Designing a minibinder against an Imm70 family immunity protein

The surface this binder covers is a mix of helix, strand and loop, with aromatic and aliphatic side chains lying among acidic ones. It belongs to an Imm70 family immunity protein from Prosthecomicrobium hirschii, and the binder is a helical protein of 83 residues.

Target sequence: MTIFDGEDEQSGVEVGPYSDFHDFRLAVEKFVEGGNWGSACPTLMLRSDCDGQWTPAESTVLLVELARIAERFHALPSEPITTAWKRACVETFGLKIGTLYDCFFDIDGEPLIERLQGLAQQSVDRNLPILFQ

Starting binder, the first lead: SRERREERREREKREMLEYIEYVYERLERLRERHHDPRIQRLADLWEDVPEENLENIDEAMPRWFKRLMDRLFDKLEEIIEEQ

The two are predicted to dock like this:
């Protein structure tokens, strides 16, 4: 799955298969939303991961949601990395997995939350939507 | 048109087969010159792709996976050359 900050793929986040972005949302539901999907982070959680978008106004709200998620995930212990491609990334890129925050990263090995924050900030700064693909 | 779609599909299949051969060649060059265990990790990840089902190769090896393989190869080669 790729998330873009514009129509022409000017920048994006390559998360991996759709199931891995869903795993991130499941962790948000569990650890930030108390098992109530979309209750605290509706902008992140209630968008289609295939054909949705985030407008610049929604990206402003998304930044607030991501900051809350980041704070919470930094305070939680890590979970085992069991997915083959993620294990390859950890070993090859030398990733340090200390907290739950570190368990979610893109195919470049960069923390997923940081990448999404960067994309949302670009959306706000450029007044362009983020497009799911 | 149907004819143009069939030509595009056939080009995409050919390009995918070329990529598969490229990955095998890249792995062999690394194995011949180095004994880094991460090379075997990449080989294991690659072997999870079912080669015999060429009609469904896009489902078995999506764009993100090809990009991931390229990045892992590039990074591993960089690390090995620094040693």
């Amino acid at each position: 799955m790729t998330i873009f900050d514009g129509e022409d793929e000017q920048s994006g986040v390559e998360v991996g298969p759709y199931s891995d972005f869903h795993d991130f949302r499941l962790a948000v539901e569990k650890f930030v939303e108390g098992g109530n999907w979309g209750s605290a982070c509706p902008t992140l959680m209630l968008r289609s991961d295939c054909d949705g978008q985030w407008t610049p106004a929604e990206s402003t709200v998304l930044l607030v949601e991501l900051a809350r998620i980041a704070e919470r995930f930094h305070a939680l212990p890590s979970e085992p990395i069991t997915t083959a491609w993620k294990r390859a990334c950890v070993e090859t890129f030398g990733l340090k997995i200390g907290t739950l925050y570190d368990c979610f990263f893109d195919i470049d090995g960069e923390p997923l939350i940081e990448r999404l924050q960067g994309l949302a900030q670009q959306s706000v700064d450029r007044n362009l939507p983020i497009l799911f693909q | 048109s149907r004819e143009r779609r069939e030509e595009r599909r056939e080009r995409e299949k050919r390009e995918m087969l070329e990529y598969i051969e490229y990955v095998y060649e890249r792995l062999e060059r690394l194995r011949e010159r180095h004994h880094d265990p991460r090379i075997q990790r990449l080989a294991d990840l690659w072997e999870d792709v079912p080669e015999e089902n060429l009609e469904n190769i896009d489902e078995a090896m999506p764009r993100w996976f090809k990009r991931l393989m390229d990045r892992l190869f590039d990074k591993l080669e960089e690390i090995i050359e620094e040693q």

All structures and changes in binding described here are predictions, and none has been measured.

1. What happens when binder Arg38 goes to Ile and Arg41 to Phe, both in the second helix? Predicted affinity falls sharply. Both arginines lie against target Glu91, with Arg41 forming a salt bridge that neither hydrophobic replacement could make. The variant has no reliable modelled pose, so the cause is uncertain.

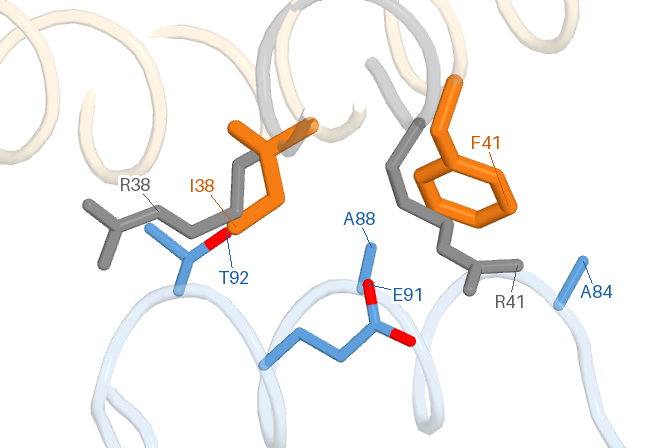
Arg38 to Ile and Arg41 to Phe near target Glu91 and Thr92, with old side chains gray, new ones orange and target residues blue. The close-ups each come from a single predicted structure, whose polar contacts are dashed; the text counts only contacts that most of the models share.

2. How does the third helix take Arg67 to Trp and Leu68 to Phe? This is a far poorer predicted binder. In the current lead, Arg67 pairs with target Glu14 and Leu68 nestles against target Trp85 and Ile107. The larger rings may not fit, but the variant cannot be placed with confidence.

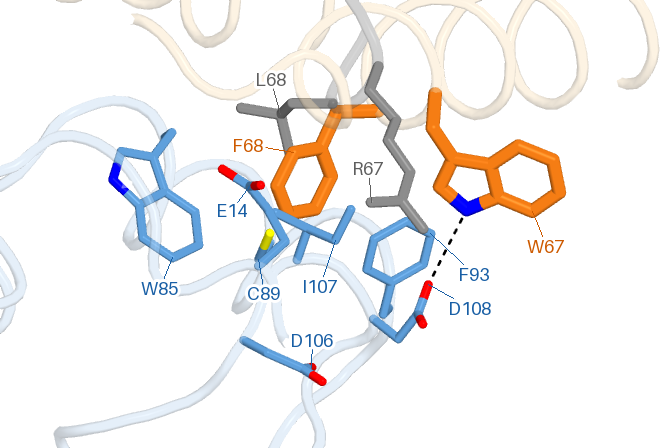
Arg67 to Trp and Leu68 to Phe beside target Glu14, Trp85 and Ile107.

3. What about Arg67 to Lys with Ile79 to Leu, in the same helix? Predicted affinity holds about level. Lysine keeps the contact with target Ile107 but loses the Glu14 salt bridge, which suggests the bridge is dispensable. Either residue at 79 only grazes target Thr92. The current lead stays.

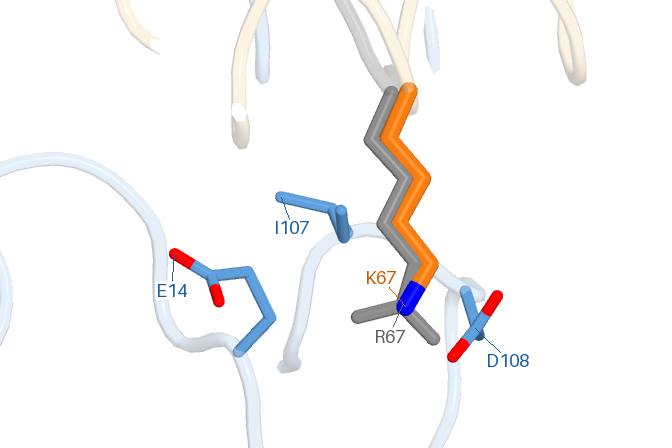
Arg67 to Lys with target Glu14, Ile107 and Asp108.

4. What comes of Glu59 to Asp and Met61 to Lys, in the loop before the third helix? The modelled interaction gets much stronger, and both replacements enter the current lead. Lys61 rests on target Pro17, whereas methionine had no lasting contact, and position 59 has none before or after. The binder also shifts: Leu45 moves from target Ala84 and Trp85 to Ala88 and Glu91, and Leu42 reaches Thr92. This reseating may explain the gain.

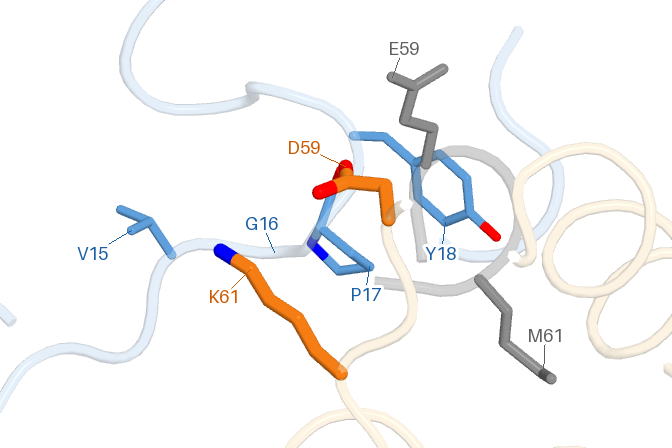
Glu59 to Asp and Met61 to Lys near target Pro17 and Tyr18, with the old binder laid onto the new pose.

5. How do Asn53 to Gln in the second helix and Lys75 to Gln in the third fare? The pair is predicted to be helpful and is carried forward. Position 53 stays off the target, while Gln75 covers target Thr92 and Phe93 as lysine did. Binder Arg63 gains a salt bridge to target Glu9 and Leu42 leaves Thr92, but the contacts offer no clear explanation.

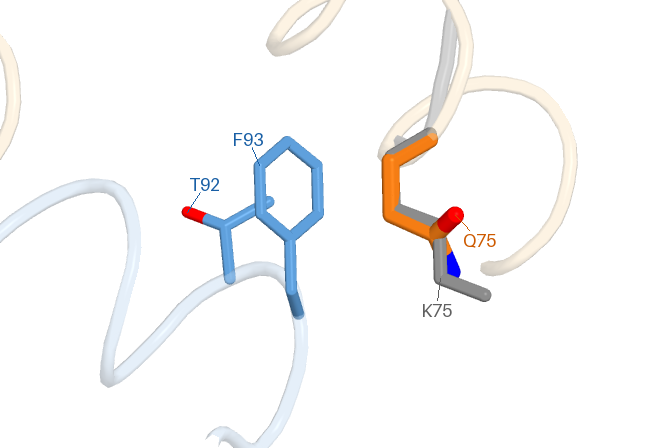
Lys75 to Gln against target Thr92 and Phe93.

6. What follows from Leu42 to Ile in the second helix and Arg63 to Leu in the third? The step is predicted to be harmless, and the current lead stands. Ile42 only brushes target Glu91, where leucine packed, and Leu63 gives up salt bridges to target Glu9 and Glu14. These exposed ion pairs seem to add little, perhaps because water competes for them.

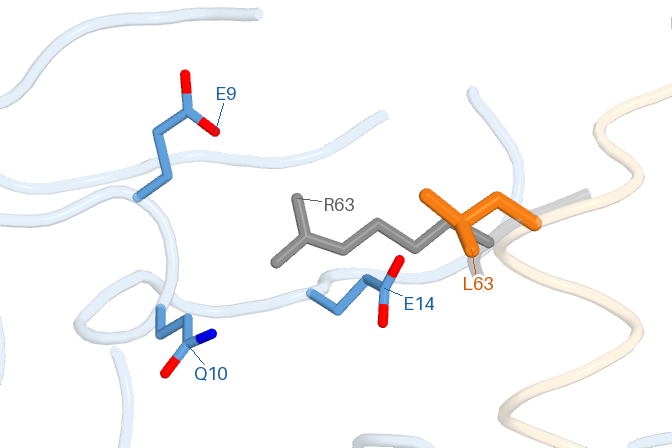
Arg63 to Leu near target Glu9, Gln10 and Glu14.

7. Do Leu45 to Phe and Arg67 to Ser make a difference? Predicted affinity hardly moves, so neither is kept. Phe45 still meets target Glu91 but leaves Ala88, and the short serine scarcely reaches target Glu14 or Ile107. Both binder positions appear forgiving.

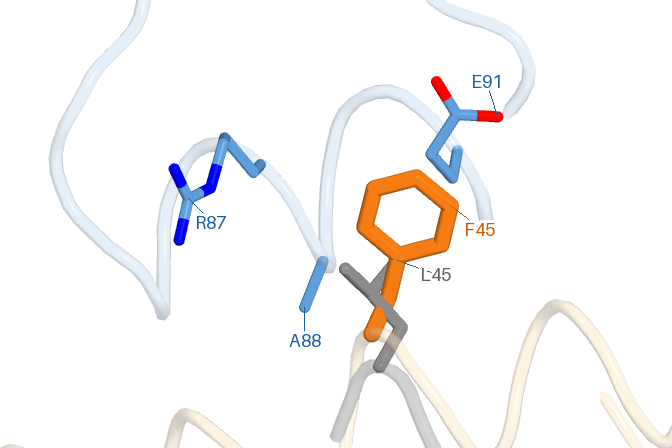
Leu45 to Phe beside target Arg87, Ala88 and Glu91.

8. What is the effect of Asp59 to Ile and Gln75 to Trp? The modelled interaction is much the same, as the current lead remains in place. Position 59 skims target Tyr18 either way. Tryptophan covers the same Thr92 and Phe93 as glutamine, so its large ring finds no new partner.

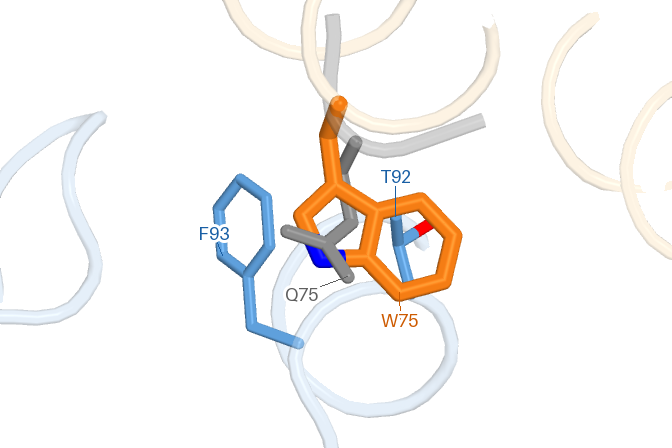
Gln75 to Trp over target Thr92 and Phe93.

9. And Leu45 to Gly with Leu72 to Ile in the third helix? This is an equally good predicted binder, or nearly so, and is not adopted. Glycine leaves only a light touch on target Ala88. Leu72 spans target Ala88, Cys89, Thr92 and Phe93, while isoleucine retains just Phe93. Binder Trp46 picks up Cys89, possibly compensating.

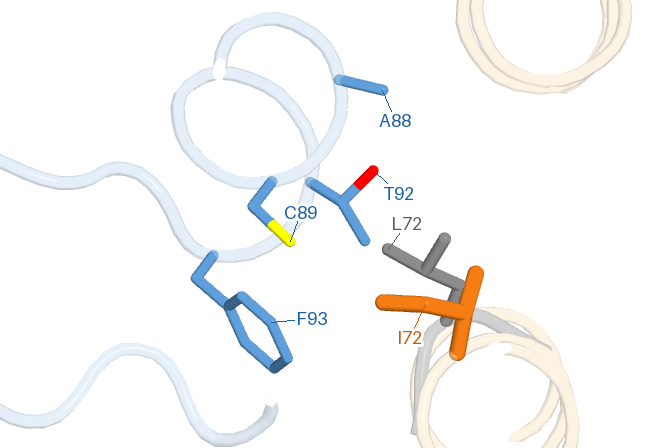
Leu72 to Ile with target Ala88, Cys89, Thr92 and Phe93.

10. Where do Asp48 to Glu in the second helix and Arg71 to Asn in the third leave the design? Predicted affinity is about unchanged, and the current lead stays. Either acid at 48 pairs with target Arg87. Asn71 trades packing on target Phe93 and a salt bridge to Asp108 for hydrogen bonds to Asp108 and the Ile107 backbone, apparently a fair exchange.

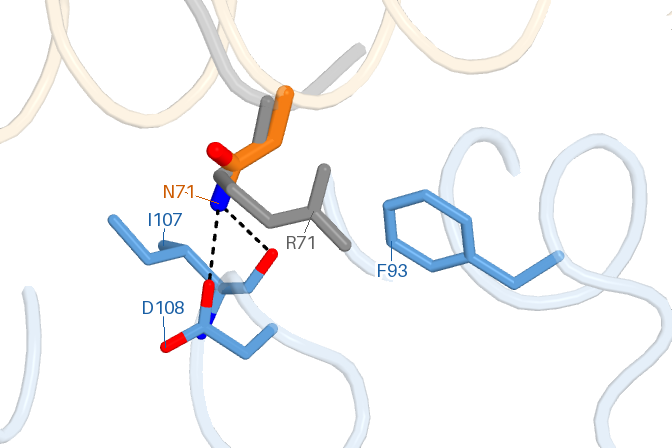
Arg71 to Asn near target Phe93, Ile107 and Asp108.

11. What does Arg67 to Met with Ile79 to Val do? It is predicted to be harmless, with no gain to keep. Methionine lies along target Ile107 without bridging to Glu14, and Val79 draws away from target Thr92. Again, position 67 seems not to need its charge.

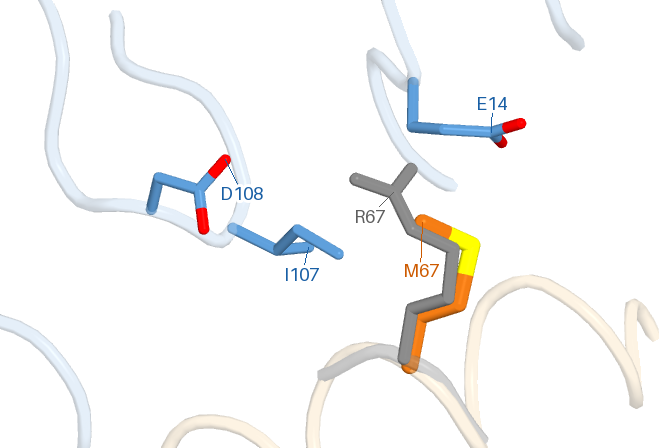
Arg67 to Met beside target Glu14, Ile107 and Asp108.

12. How about Leu45 to Ile and Asp59 to Met? The modelled interaction stays about as strong, leaving the current lead as it is. Isoleucine preserves leucine's hydrophobic contact with target Ala88 and Glu91, and Met59 loses only a glancing touch on target Tyr18.

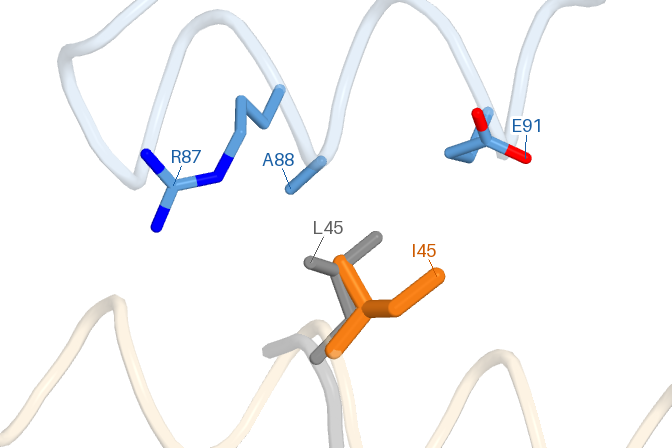
Leu45 to Ile against target Arg87, Ala88 and Glu91.

13. What results from Glu52 to Tyr in the second helix, with Asp59 to Leu? Predicted affinity falls. Glu52 accepts hydrogen bonds from the backbone of target Ala84 and Trp85, as acids often do at the start of a helix. Tyrosine adds packing on target Pro17 and Trp85 but loses those bonds. That is the likelier cause, since Leu59 skims Tyr18 as before and other hydrophobic residues were tolerated there.

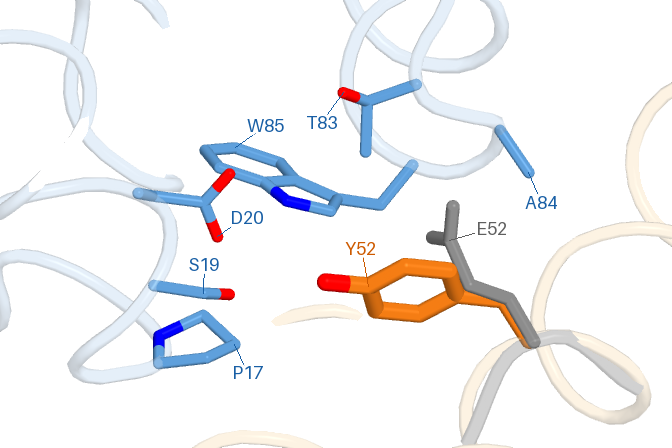
Glu52 to Tyr among target Pro17, Thr83, Ala84 and Trp85.

14. What if Arg41 to Met accompanies Leu72 to Ile? Predicted affinity shows little change, and neither is retained. Met41 forfeits the salt bridge to target Glu91, and Ile72 again holds only target Phe93. Binder Trp46 moves from target Thr92 to Trp85 and Cys89, while Leu42 takes up Thr92, so neighbours may be filling in.

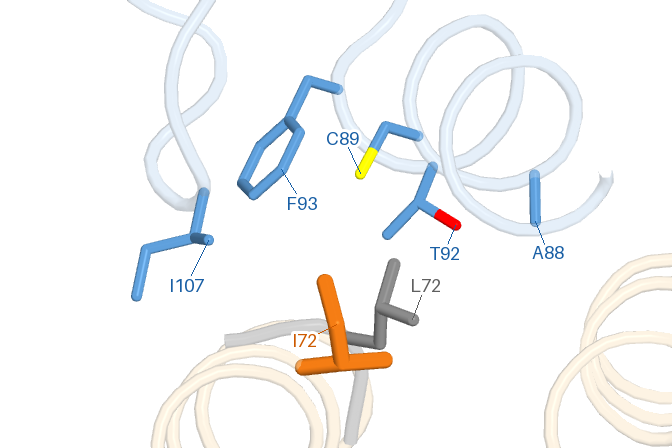
Leu72 to Ile near target Ala88, Cys89, Thr92 and Phe93.

15. How does the design respond to Asp48 to Glu with Leu68 to Ala? The pair is predicted to be very harmful. Glu48 keeps the bridge to target Arg87, as it did without penalty in step 10, so suspicion falls on Ala68. It still touches target Ile107 but no longer reaches Trp85, probably leaving a hydrophobic gap. Binder Glu52 also loses its bond to the Trp85 backbone.

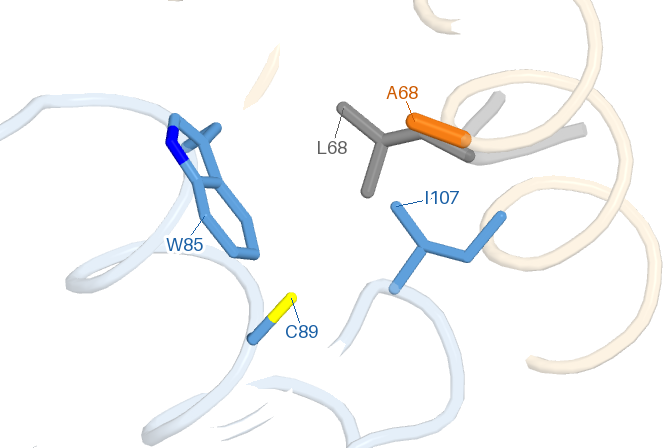
Leu68 to Ala with target Trp85, Cys89 and Ile107.

16. What comes of Arg63 to Ala and Glu82 to Gln, at opposite ends of the third helix? This is a better predicted binder and becomes the current lead. Ala63 drops the salt bridges to target Glu9 and Glu14, just grazing the latter, and position 82 makes no regular contact in either form. Alanine may steady the helix, but the contacts do not explain the gain.

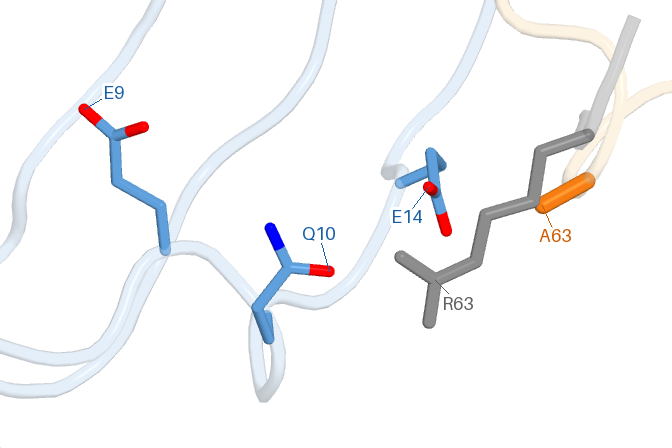
Arg63 to Ala near target Glu9, Gln10 and Glu14.

17. What about Lys61 to Thr with Gln75 to Val? The modelled interaction gets much weaker. Thr61 loses lysine's light contacts with target Thr2, Glu14 and Tyr18, while Val75 still covers target Thr92 and Phe93. Lysine may help the loop sit well, or valine may suit the helix poorly, but the two effects cannot be separated.

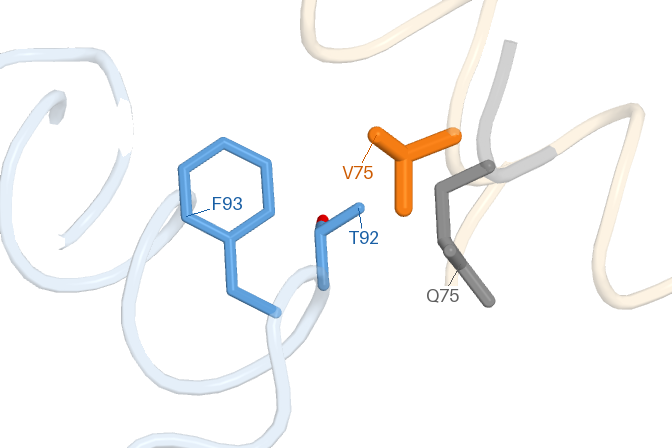
Gln75 to Val against target Thr92 and Phe93.

18. How do Arg67 to Ile and Arg71 to Leu fare together? Predicted affinity falls. Ile67 keeps target Ile107 but loses the Glu14 bridge, a loss tolerated earlier. Leu71 leaves target Phe93 and lies against Ile107 and Asp108. Unlike arginine or asparagine, it offers that aspartate no polar partner, which may be the cost.

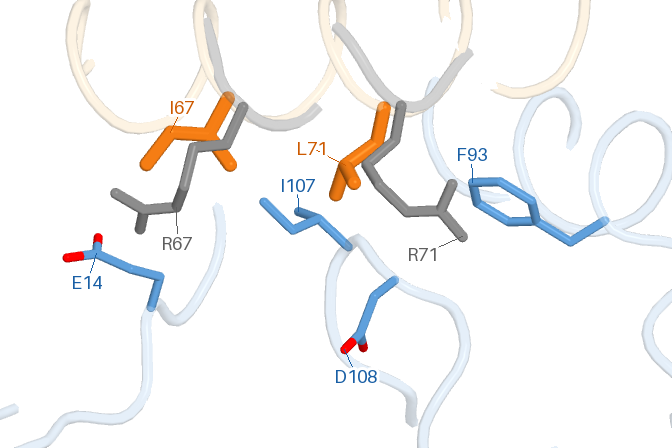
Arg67 to Ile and Arg71 to Leu with target Glu14, Phe93, Ile107 and Asp108.

The best design is the lead from step 16, a far better predicted binder than the start, with a confidently modelled interface. It carries Asn53 to Gln, Glu59 to Asp, Met61 to Lys, Arg63 to Ala, Lys75 to Gln and Glu82 to Gln.

Final binder: SRERREERREREKREMLEYIEYVYERLERLRERHHDPRIQRLADLWEDVPEEQLENIDDAKPAWFKRLMDRLFDQLEEIIEQQ

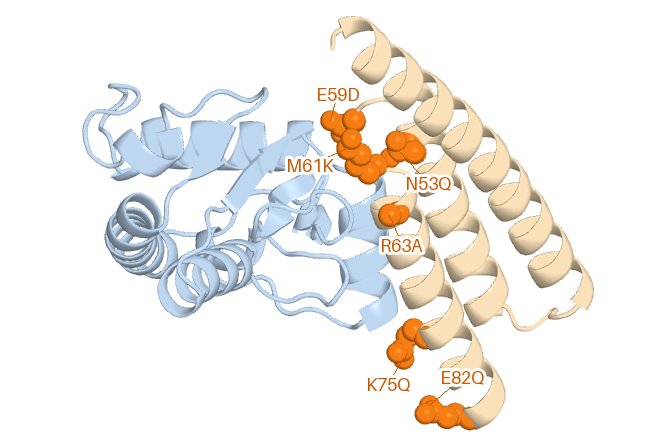
The final complex, with the target pale blue, the binder pale orange and side chains that differ from the start as orange spheres.

The predictions favor hydrophobic cover for target Trp85 and Ile107, supplied by binder Trp64 and Leu68. Binder Leu45, Trp46, Val49, Leu72 and Gln75 line the target helix from Ala84 to Phe93. Around this core, they favor an acid at 52 for the helix backbone, a hydrogen-bond donor at 71 for target Asp108, and the loop containing Asp59 and Lys61, with Asp59 bonding to target Tyr18 and Ser19 in the final model.

Binder positions 45, 59 and 67 accept varied side chains, and salt bridges to target Glu9 and Glu14 look optional. Judging from paired replacements, the predictions argue against shrinking or enlarging Leu68, putting tyrosine at 52, making 38 and 41 or 67 and 71 hydrophobic together, and combining Thr61 with Val75.